# Substitutions in a nanobody against a Streptomyces restriction endonuclease

The target was a restriction endonuclease from Streptomyces, possibly a single domain of it: MQFQQRETTSEWMVERGNPAKGFAQYAHLGAIDELMEKSPELRATIGTDYMVTPDITVSIPDDSAGLMGGAPWLHAAISCKWTIRSDRVQNIRHEFNGLIRHRRGRQPHLITVTAEPLPSRIVAIARGTGELDAVYHVAYDALDQAVRRVGNEKQLADWEECVNLRRILPYERLAETLIRW

The starting nanobody, numbered sequentially along the chain, was: QVQLQESGGGLVQAGDSLRLSCAASGRTSSIQEMGWFRQAPGKEREFVAGIGWSTSYTHYADFVKGRFTISRDNVKNTVYLQMNSLKPEDTAVYYCAARKYTYRGGGVEEVIYWGQGTQVTVSS

Predicted complex (target, then binder):
Amino acid sequence: MQFQQRETTSEWMVERGNPAKGFAQYAHLGAIDELMEKSPELRATIGTDYMVTPDITVSIPDDSAGLMGGAPWLHAAISCKWTIRSDRVQNIRHEFNGLIRHRRGRQPHLITVTAEPLPSRIVAIARGTGELDAVYHVAYDALDQAVRRVGNEKQLADWEECVNLRRILPYERLAETLIRW
Amino acid sequence: QVQLQESGGGLVQAGDSLRLSCAASGRTSSIQEMGWFRQAPGKEREFVAGIGWSTSYTHYADFVKGRFTISRDNVKNTVYLQMNSLKPEDTAVYYCAARKYTYRGGGVEEVIYWGQGTQVTVSS
């Protein structure tokens, strides 16, 4: 699955595989890495749960003059999953909870992009009390039409609830949403 | 600790180009950003350019924008400053710097490590 973010400002950076500690809200986690190198006992106690590397990061450079400017601000972390089984839902939520708990400063947007064909699986991850903002679907129109054409009353109601609350969105709307936020 | 070794300085004429290198060694896993500062005689040290250690972001001081380019080689743990269209006012000692978070005195602190500097002299 190819994920492309159309850049609408020259200041945004879209990158793959960058660890969260490279961004301003999480830069302090680098000190934990250094401490872990020095102390096997501490490594056994803390583990590596604080280490998160999102599939895709969207960041805003900090142009403030200073000694070295500053680390860019993480605007959004994107988890990219072709399909969403229950184990992948748990992994996404675990990673995003790390980004919520360990930040200092502004909360990044927490987003999943998927091609999952089953509406019930998409609804399952789109619900919840705050681990992610929304699910963006690469074939949204086809899936929406299918649910409306052949879904039973419960399937349609669940789907429409998530769509109306903007928890399930077409992938084409991702850049526009990130610009507004 | 982090050790920084600059190289590539020298005497050049106005309009020439020069490439500085800075190799980082030691405890580099927590480096957040590397960059270059310069200090001319009788003046304060000033920021020139910076680059993220794991990200692609870069920052440039206004006075060098368009003439200088910072880049990195993660395999060699080395940062480069390509200086084009050099002017006599670029004459200075150029210092490599690494910004990282570290654990000191019971807390997490932001620390900057400095190299010894390399002289760049631009004659008219």

All structures and outcomes were computational predictions, and none was confirmed by experiment.

## Trial 1: G to Q at position 35, T to N at position 102

With G to Q at position 35 (CDR1) and T to N at position 102 (CDR3), predicted affinity fell. Neither this variant nor the starting nanobody was placed reliably on the target, so contacts could not explain the difference. The starting sequence remained the template.

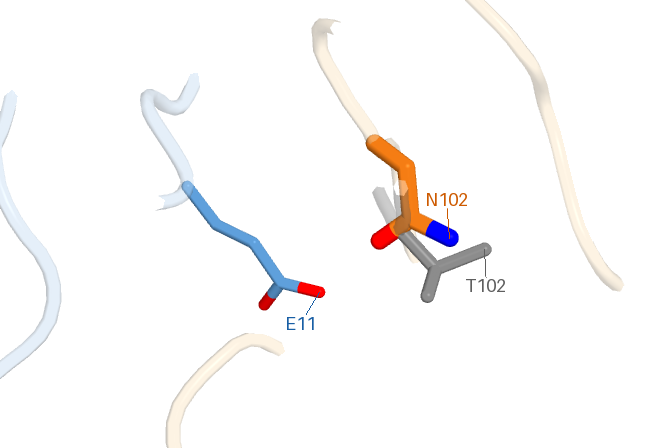
T to N at position 102 near target E11, with the old binder overlaid on the new pose (old side chain gray, new orange, target residues blue). The close-ups each come from a single predicted structure, whose polar contacts are dashed; the text follows the consensus of the predictions, so the two can differ.

## Trial 2: S to Y at position 54, Y to N at position 101

Predicted affinity rose with S to Y at position 54 (CDR2) and Y to N at position 101 (CDR3). A defined pose appeared, in which binder Y54 lay against target P19, K21 and G22, hydrogen-bonding to K21 and, through its backbone, to N18. Binder N101 only grazed the target helix at A27, A31 and E34. The broad aromatic ring may have supplied an anchor that serine could not. This variant became the template.

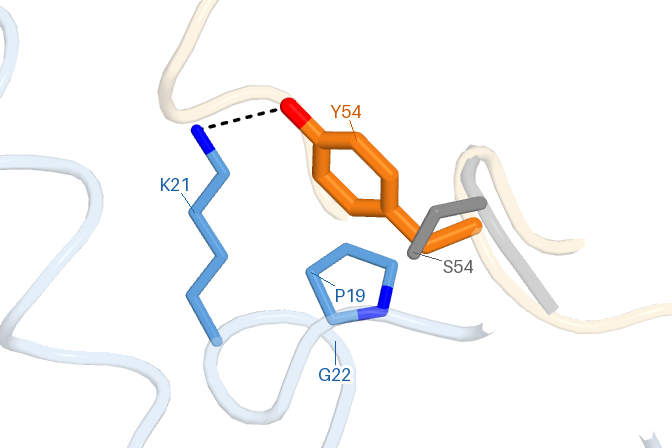
S to Y at position 54, with target P19, K21 and G22.

## Trial 3: H to S at position 59, Y to V at position 103

H to S at position 59 (CDR2) and Y to V at position 103 (CDR3) were together predicted to be harmless, leaving the ranking about level. Serine, like histidine, merely brushed the target loop around G66. Valine kept the tyrosine's contact with target L35 and added A31, suggesting that a smaller hydrophobic group could serve there. The template was unchanged.

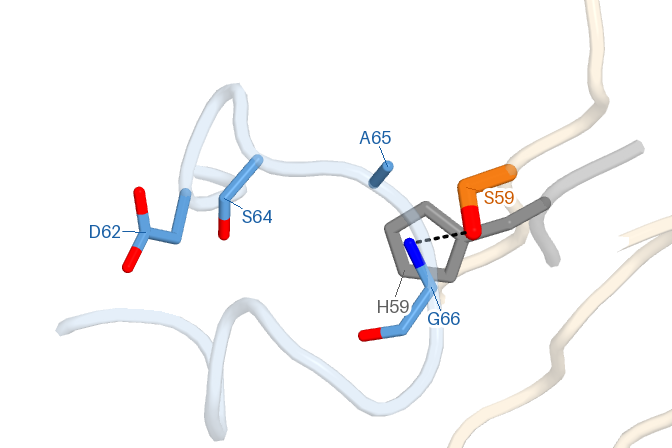
H to S at position 59, with target D62, S64, A65 and G66.

## Trial 4: G to F at position 50, Y to F at position 54

A variant with two CDR2 substitutions, G to F at position 50 and Y to F at position 54, scored far below the template. No dependable pose remained. Binder G50 had made no consistent target contact, but a ring in its place may have crowded neighbouring residues. Position 54 lost its hydroxyl at the same time, so the effects could not be separated.

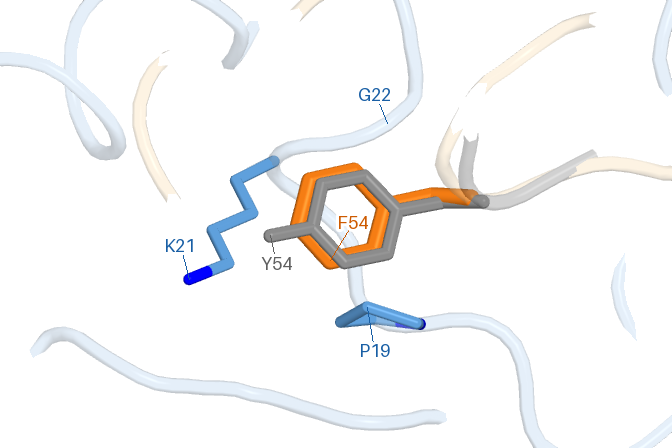
Y to F at position 54, overlaid on the earlier design's pose, with target P19, K21 and G22.

## Trial 5: Y to S at position 54, Y to F at position 57

Predicted affinity fell sharply with Y to S at position 54 and Y to F at position 57, both in CDR2. The placement became uncertain, as it had been when the starting nanobody carried S54. Removing the ring from target P19, K21 and G22 was a plausible cause, although binder Y57, which had rested on target M13, changed too.

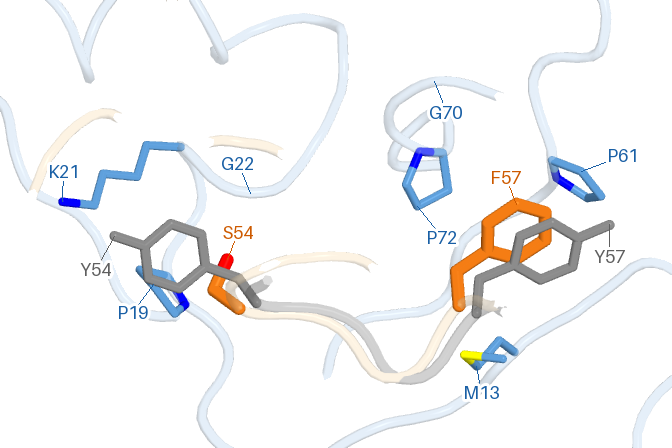
Y to S at position 54 and Y to F at position 57, with target M13, P19, K21, G22 and P61.

## Trial 6: Y to F at position 54, N to D at position 101

Combining Y to F at position 54 with N to D at position 101 was predicted to be harmful. Phenylalanine preserved the packing and the backbone bond to target N18, but lost the hydrogen bond to K21. Binder D101 remained peripheral and brought a negative charge near target E34, which may have been unfavorable. Since the pose survived with F54, that substitution alone probably did not explain trial 4.

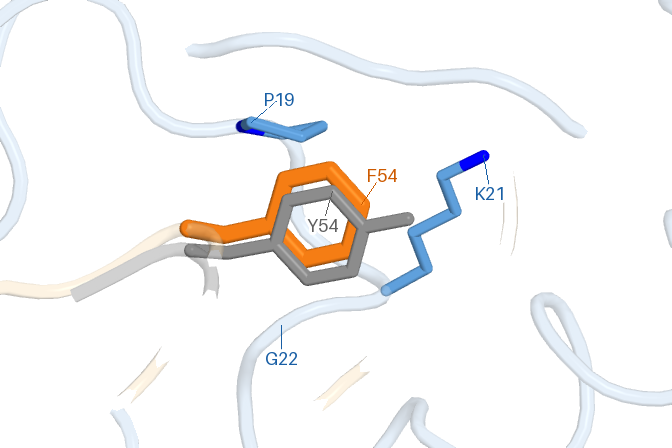
Y to F at position 54, with target P19, K21 and G22.

## Trial 7: S to G at position 29, E to I at position 33

Two CDR1 substitutions, S to G at position 29 and E to I at position 33, raised predicted affinity. Glycine kept the serine's backbone hydrogen bond to target K21. The glutamate had lain against target L67, whereas isoleucine met M68 and G70, probably a better match for this nonpolar loop. Elsewhere, binder S30 gained a backbone bond to target E34, and binder Y57 and H59 engaged target D63. Both substitutions entered the template.

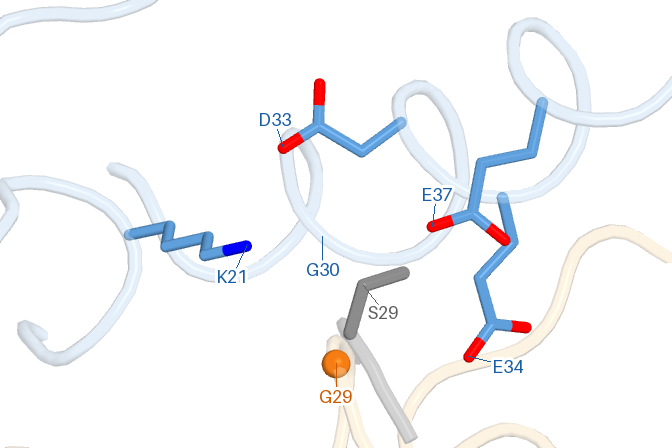
S to G at position 29, with target K21, G30, D33, E34 and E37.

## Trial 8: R to K at position 27, Y to F at position 57

R to K at position 27 (CDR1), paired with Y to F at position 57, ranked worse than the template. Lysine retained the arginine's salt bridge to target E37 and no longer sat close to the like charge of K38. Phenylalanine still covered target M13, P61 and P72 but could not hydrogen-bond to D63. That missing bond may have contributed, as may binder S30's lost packing against target E34.

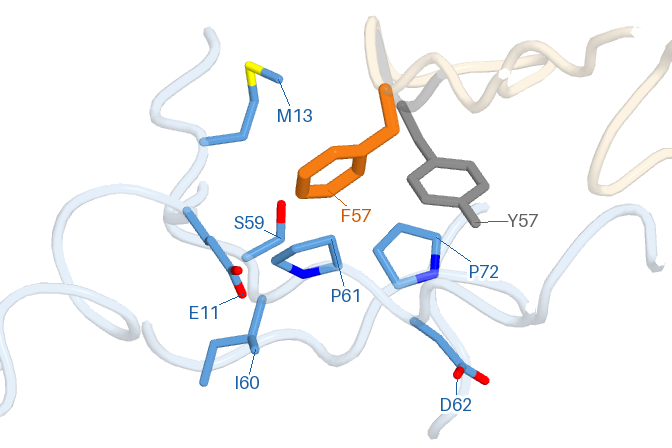
Y to F at position 57, with target M13, S59, I60, P61 and P72.

## Trial 9: S to N at position 30, Q to N at position 32, S to L at position 56

Predicted affinity was much lower with S to N at position 30 and Q to N at position 32 (CDR1), plus S to L at position 56 (CDR2). The complex lost its defined arrangement. The original residues had hydrogen-bonded to target E34, the K21 backbone and E15, respectively. Such bonds depend on reach and polarity, so any of the replacements could have been responsible.

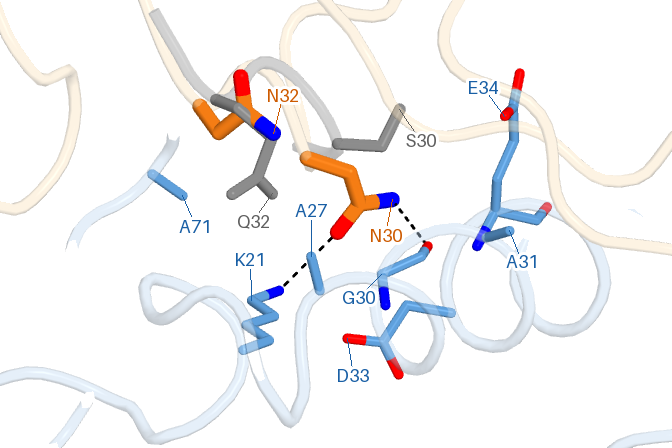
S to N at position 30 and Q to N at position 32, with target K21, A27, G30 and E34.

## Trial 10: Y to V at position 57, H to K at position 59

In CDR2, Y to V at position 57 and H to K at position 59 lowered predicted affinity greatly. Valine touched target M13, P61 and P72 but lost G69 and the hydrogen bond to D63. Lysine only skimmed D63, against which histidine had rested, and binder G29 lost its backbone bond to target K21. A nearby positive charge apparently did not compensate.

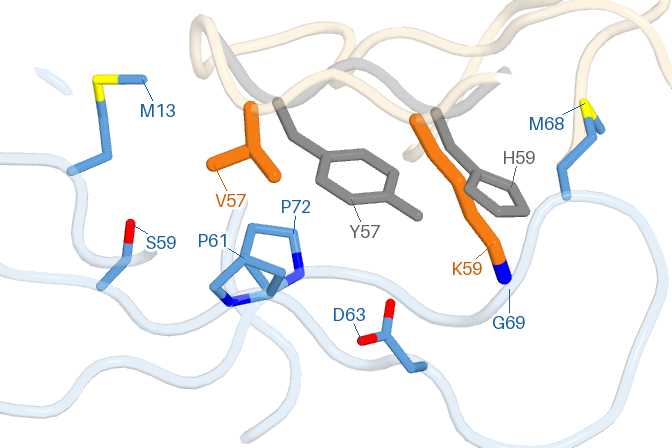
Y to V at position 57 and H to K at position 59, with target M13, P61, D63 and P72.

## Trial 11: Y to I at position 57, H to R at position 59

The variant carrying Y to I at position 57 and H to R at position 59 scored below the template. Arginine formed a salt bridge with target D63 and hydrogen bonds to the backbone of D62 and G70. Isoleucine, like valine, lost the tyrosine's contacts with G69 and D63. The arginine's bonds may have softened that loss, but they did not yield a better design.

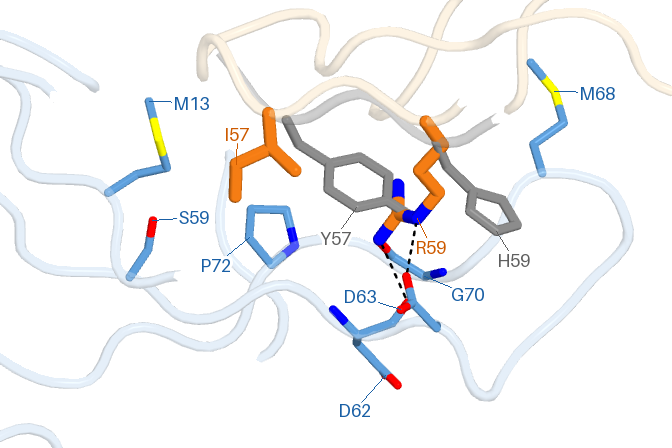
Y to I at position 57 and H to R at position 59, with target M13, D62, D63, G70 and P72.

## Trial 12: S to Y at position 30, I to M at position 33, G to L at position 50

S to Y at position 30, I to M at position 33 and G to L at position 50 were jointly predicted to be very harmful. No trustworthy pose emerged. Binder S30 had sat against target G30 and E34, while binder I33 had contacted target M68 and G50 had just reached it. Added bulk at position 30 or 50 was a possible cause, consistent with trials 9 and 4.

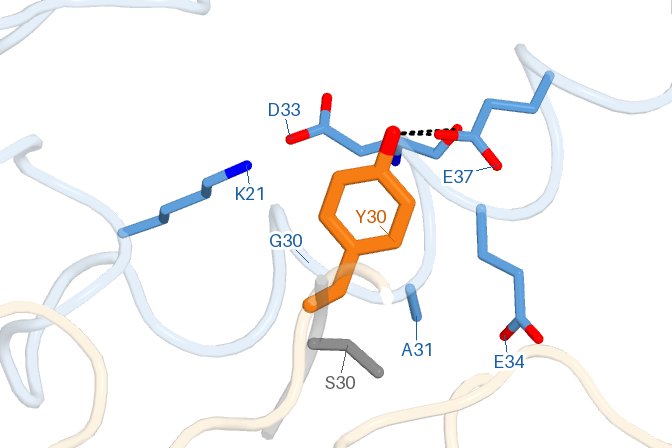
S to Y at position 30, with target G30, A31, D33 and E34.

## Trial 13: I to V at position 33, Y to D at position 54, H to F at position 59

Predicted affinity fell steeply after I to V at position 33, Y to D at position 54 and H to F at position 59. The binder's position was again unresolved. Aspartate removed the ring from target P19, K21 and G22, echoing trial 5. However, a shorter side chain beside target M68, or a nonpolar one beside D63, could also have mattered.

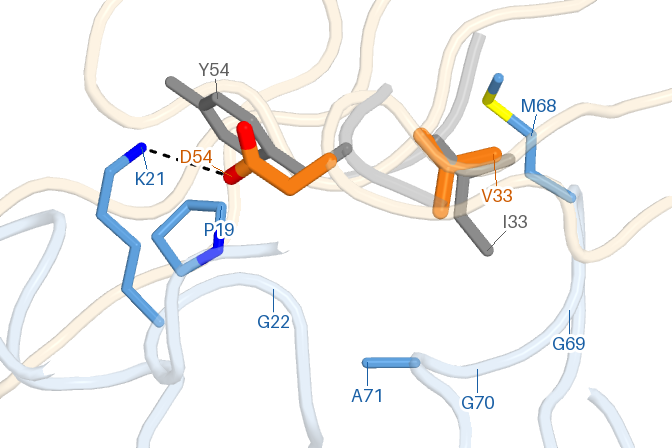
Y to D at position 54 and I to V at position 33, with target P19, K21, G22, M68 and G70.

## Trial 14: Y to F at position 57, N to R at position 101

Y to F at position 57 with N to R at position 101 ranked far worse. The prediction gave no settled interface. In the template, binder Y57 had hydrogen-bonded to target D63, and binder N101 to the backbone of target A27. Because F57 had retained a pose in trial 8, the long arginine may have fitted poorly against the target helix.

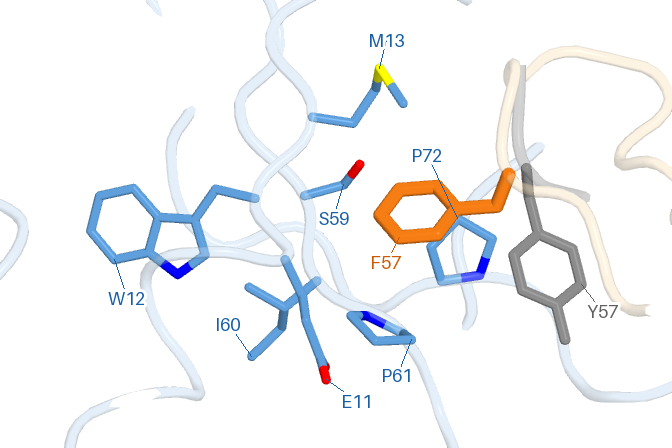
Y to F at position 57, with target M13, S59, I60, P61 and P72.

## Trial 15: R to N at position 27, S to G at position 30, T to K at position 102

Predicted affinity was higher with R to N at position 27, S to G at position 30 and T to K at position 102. Asparagine traded the salt bridge to target E37 for hydrogen bonds to the side chain and backbone of E34. Binder G30 gave up the serine's bonds to E34 and formed a backbone-to-backbone bond with target G30. Threonine had scarcely reached target A31, whereas lysine lay along E34, albeit near the like charge of K38. Binder Y103 gained target A31 and I32, suggesting that smaller CDR1 residues allowed a closer fit to the helix. All three substitutions were carried forward.

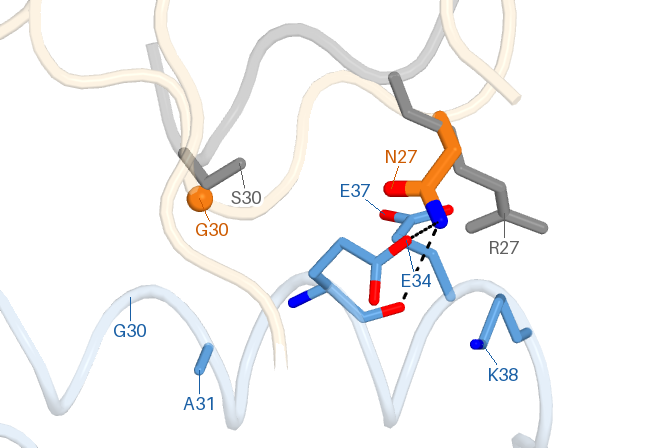
R to N at position 27 and S to G at position 30, with target G30, A31, E34, E37 and K38.

## Trial 16: Y to V at position 54, Y to K at position 103

The pair Y to V at position 54 and Y to K at position 103 scored far below the new template. Valine kept target P19 and G22 but lost K21. Lysine barely reached target A31, where tyrosine had covered A31, I32 and L35, and binder N27 and G30 lost their bonds to the helix backbone. Unlike the valine of trial 3, a charged residue probably suited this hydrophobic patch poorly.

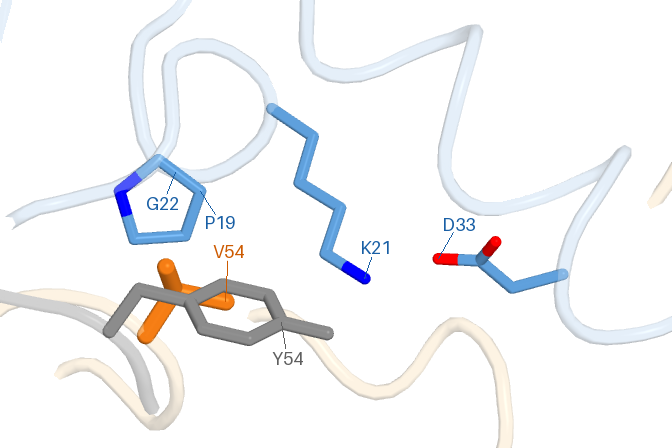
Y to V at position 54, with target P19, K21 and G22.

## Trial 17: M to E at position 34, K to H at position 102, I to A at position 112

With M to E at position 34 (CDR1), and K to H at position 102 and I to A at position 112 (CDR3), predicted affinity fell markedly. The variant could not be placed with confidence. Binder K102 had contacted target E34, and binder I112 target L67. Binder M34 had hardly touched the target, but this residue usually points into the nanobody core, where a charge could disturb the fold.

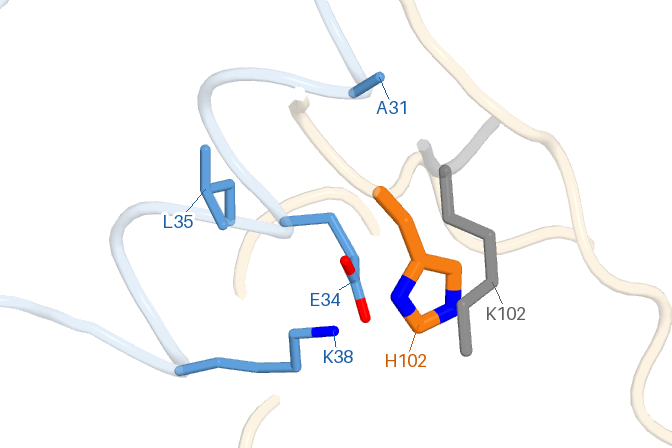
K to H at position 102, overlaid on the earlier design's pose, with target A31, E34, L35 and K38.

## Trial 18: N to T at position 27, G to Q at position 30, Y to L at position 103

N to T at position 27, G to Q at position 30 and Y to L at position 103 ranked much worse. Threonine touched target E34 without the asparagine's hydrogen bonds. Glutamine bonded to E34 but lost the backbone bond to target G30, and leucine kept A31 and L35 but not I32. Binder K102 and V108 also lost helix contacts, suggesting a looser fit.

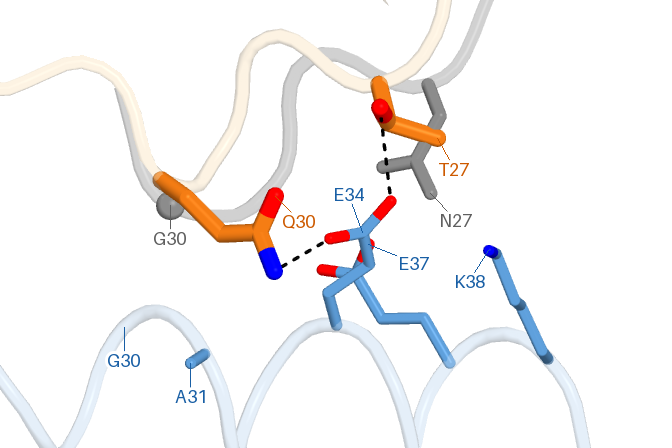
G to Q at position 30 and N to T at position 27, with target G30, A31, E34 and E37.

## The final design and the target's preferences

The best design, from trial 15, combined the substitutions of trials 2, 7 and 15. It had a confidently predicted interface and ranked far better than the start.

Final sequence: QVQLQESGGGLVQAGDSLRLSCAASGNTGGIQIMGWFRQAPGKEREFVAGIGWYTSYTHYADFVKGRFTISRDNVKNTVYLQMNSLKPEDTAVYYCAARKNKYRGGGVEEVIYWGQGTQVTVSS

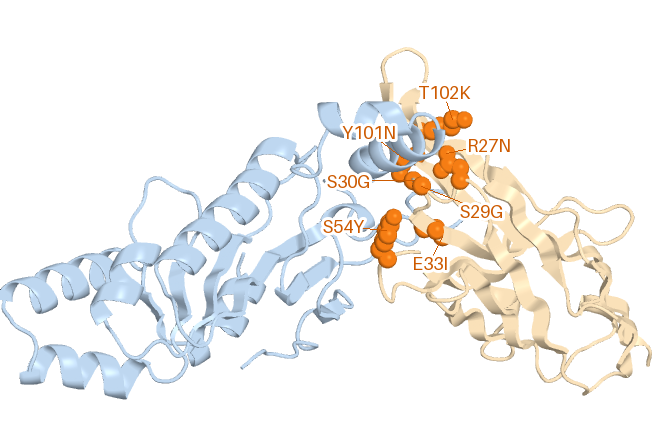
The final complex, with the target pale blue, the binder pale orange and side chains differing from the start as orange spheres.

Substitutions were always tested in groups, so preferences at single positions were inferred. The predictions favored tyrosine at binder position 54, against target P19, K21 and G22, and at position 57, spanning target M13 and P61 while bonding to D63. Binder Q32 and S56 supplied polar contacts to the target's K21 backbone and E15. Target L67 and M68 were met by nonpolar binder residues: I33, A97, I112 and the framework's F37 and F47.

Along the target helix, the predictions favored binder N27 and G30 for close hydrogen bonding, N101 at the backbone of target A27, and K102 beside target E34, which also formed a salt bridge with binder K100. A hydrophobic residue at position 103 suited target A31, I32 and L35.

The predictions argued against replacing Y54 or Y57, placing side chains larger than serine at position 30, adding bulk at position 50, or introducing charge at positions 34, 101 and 103.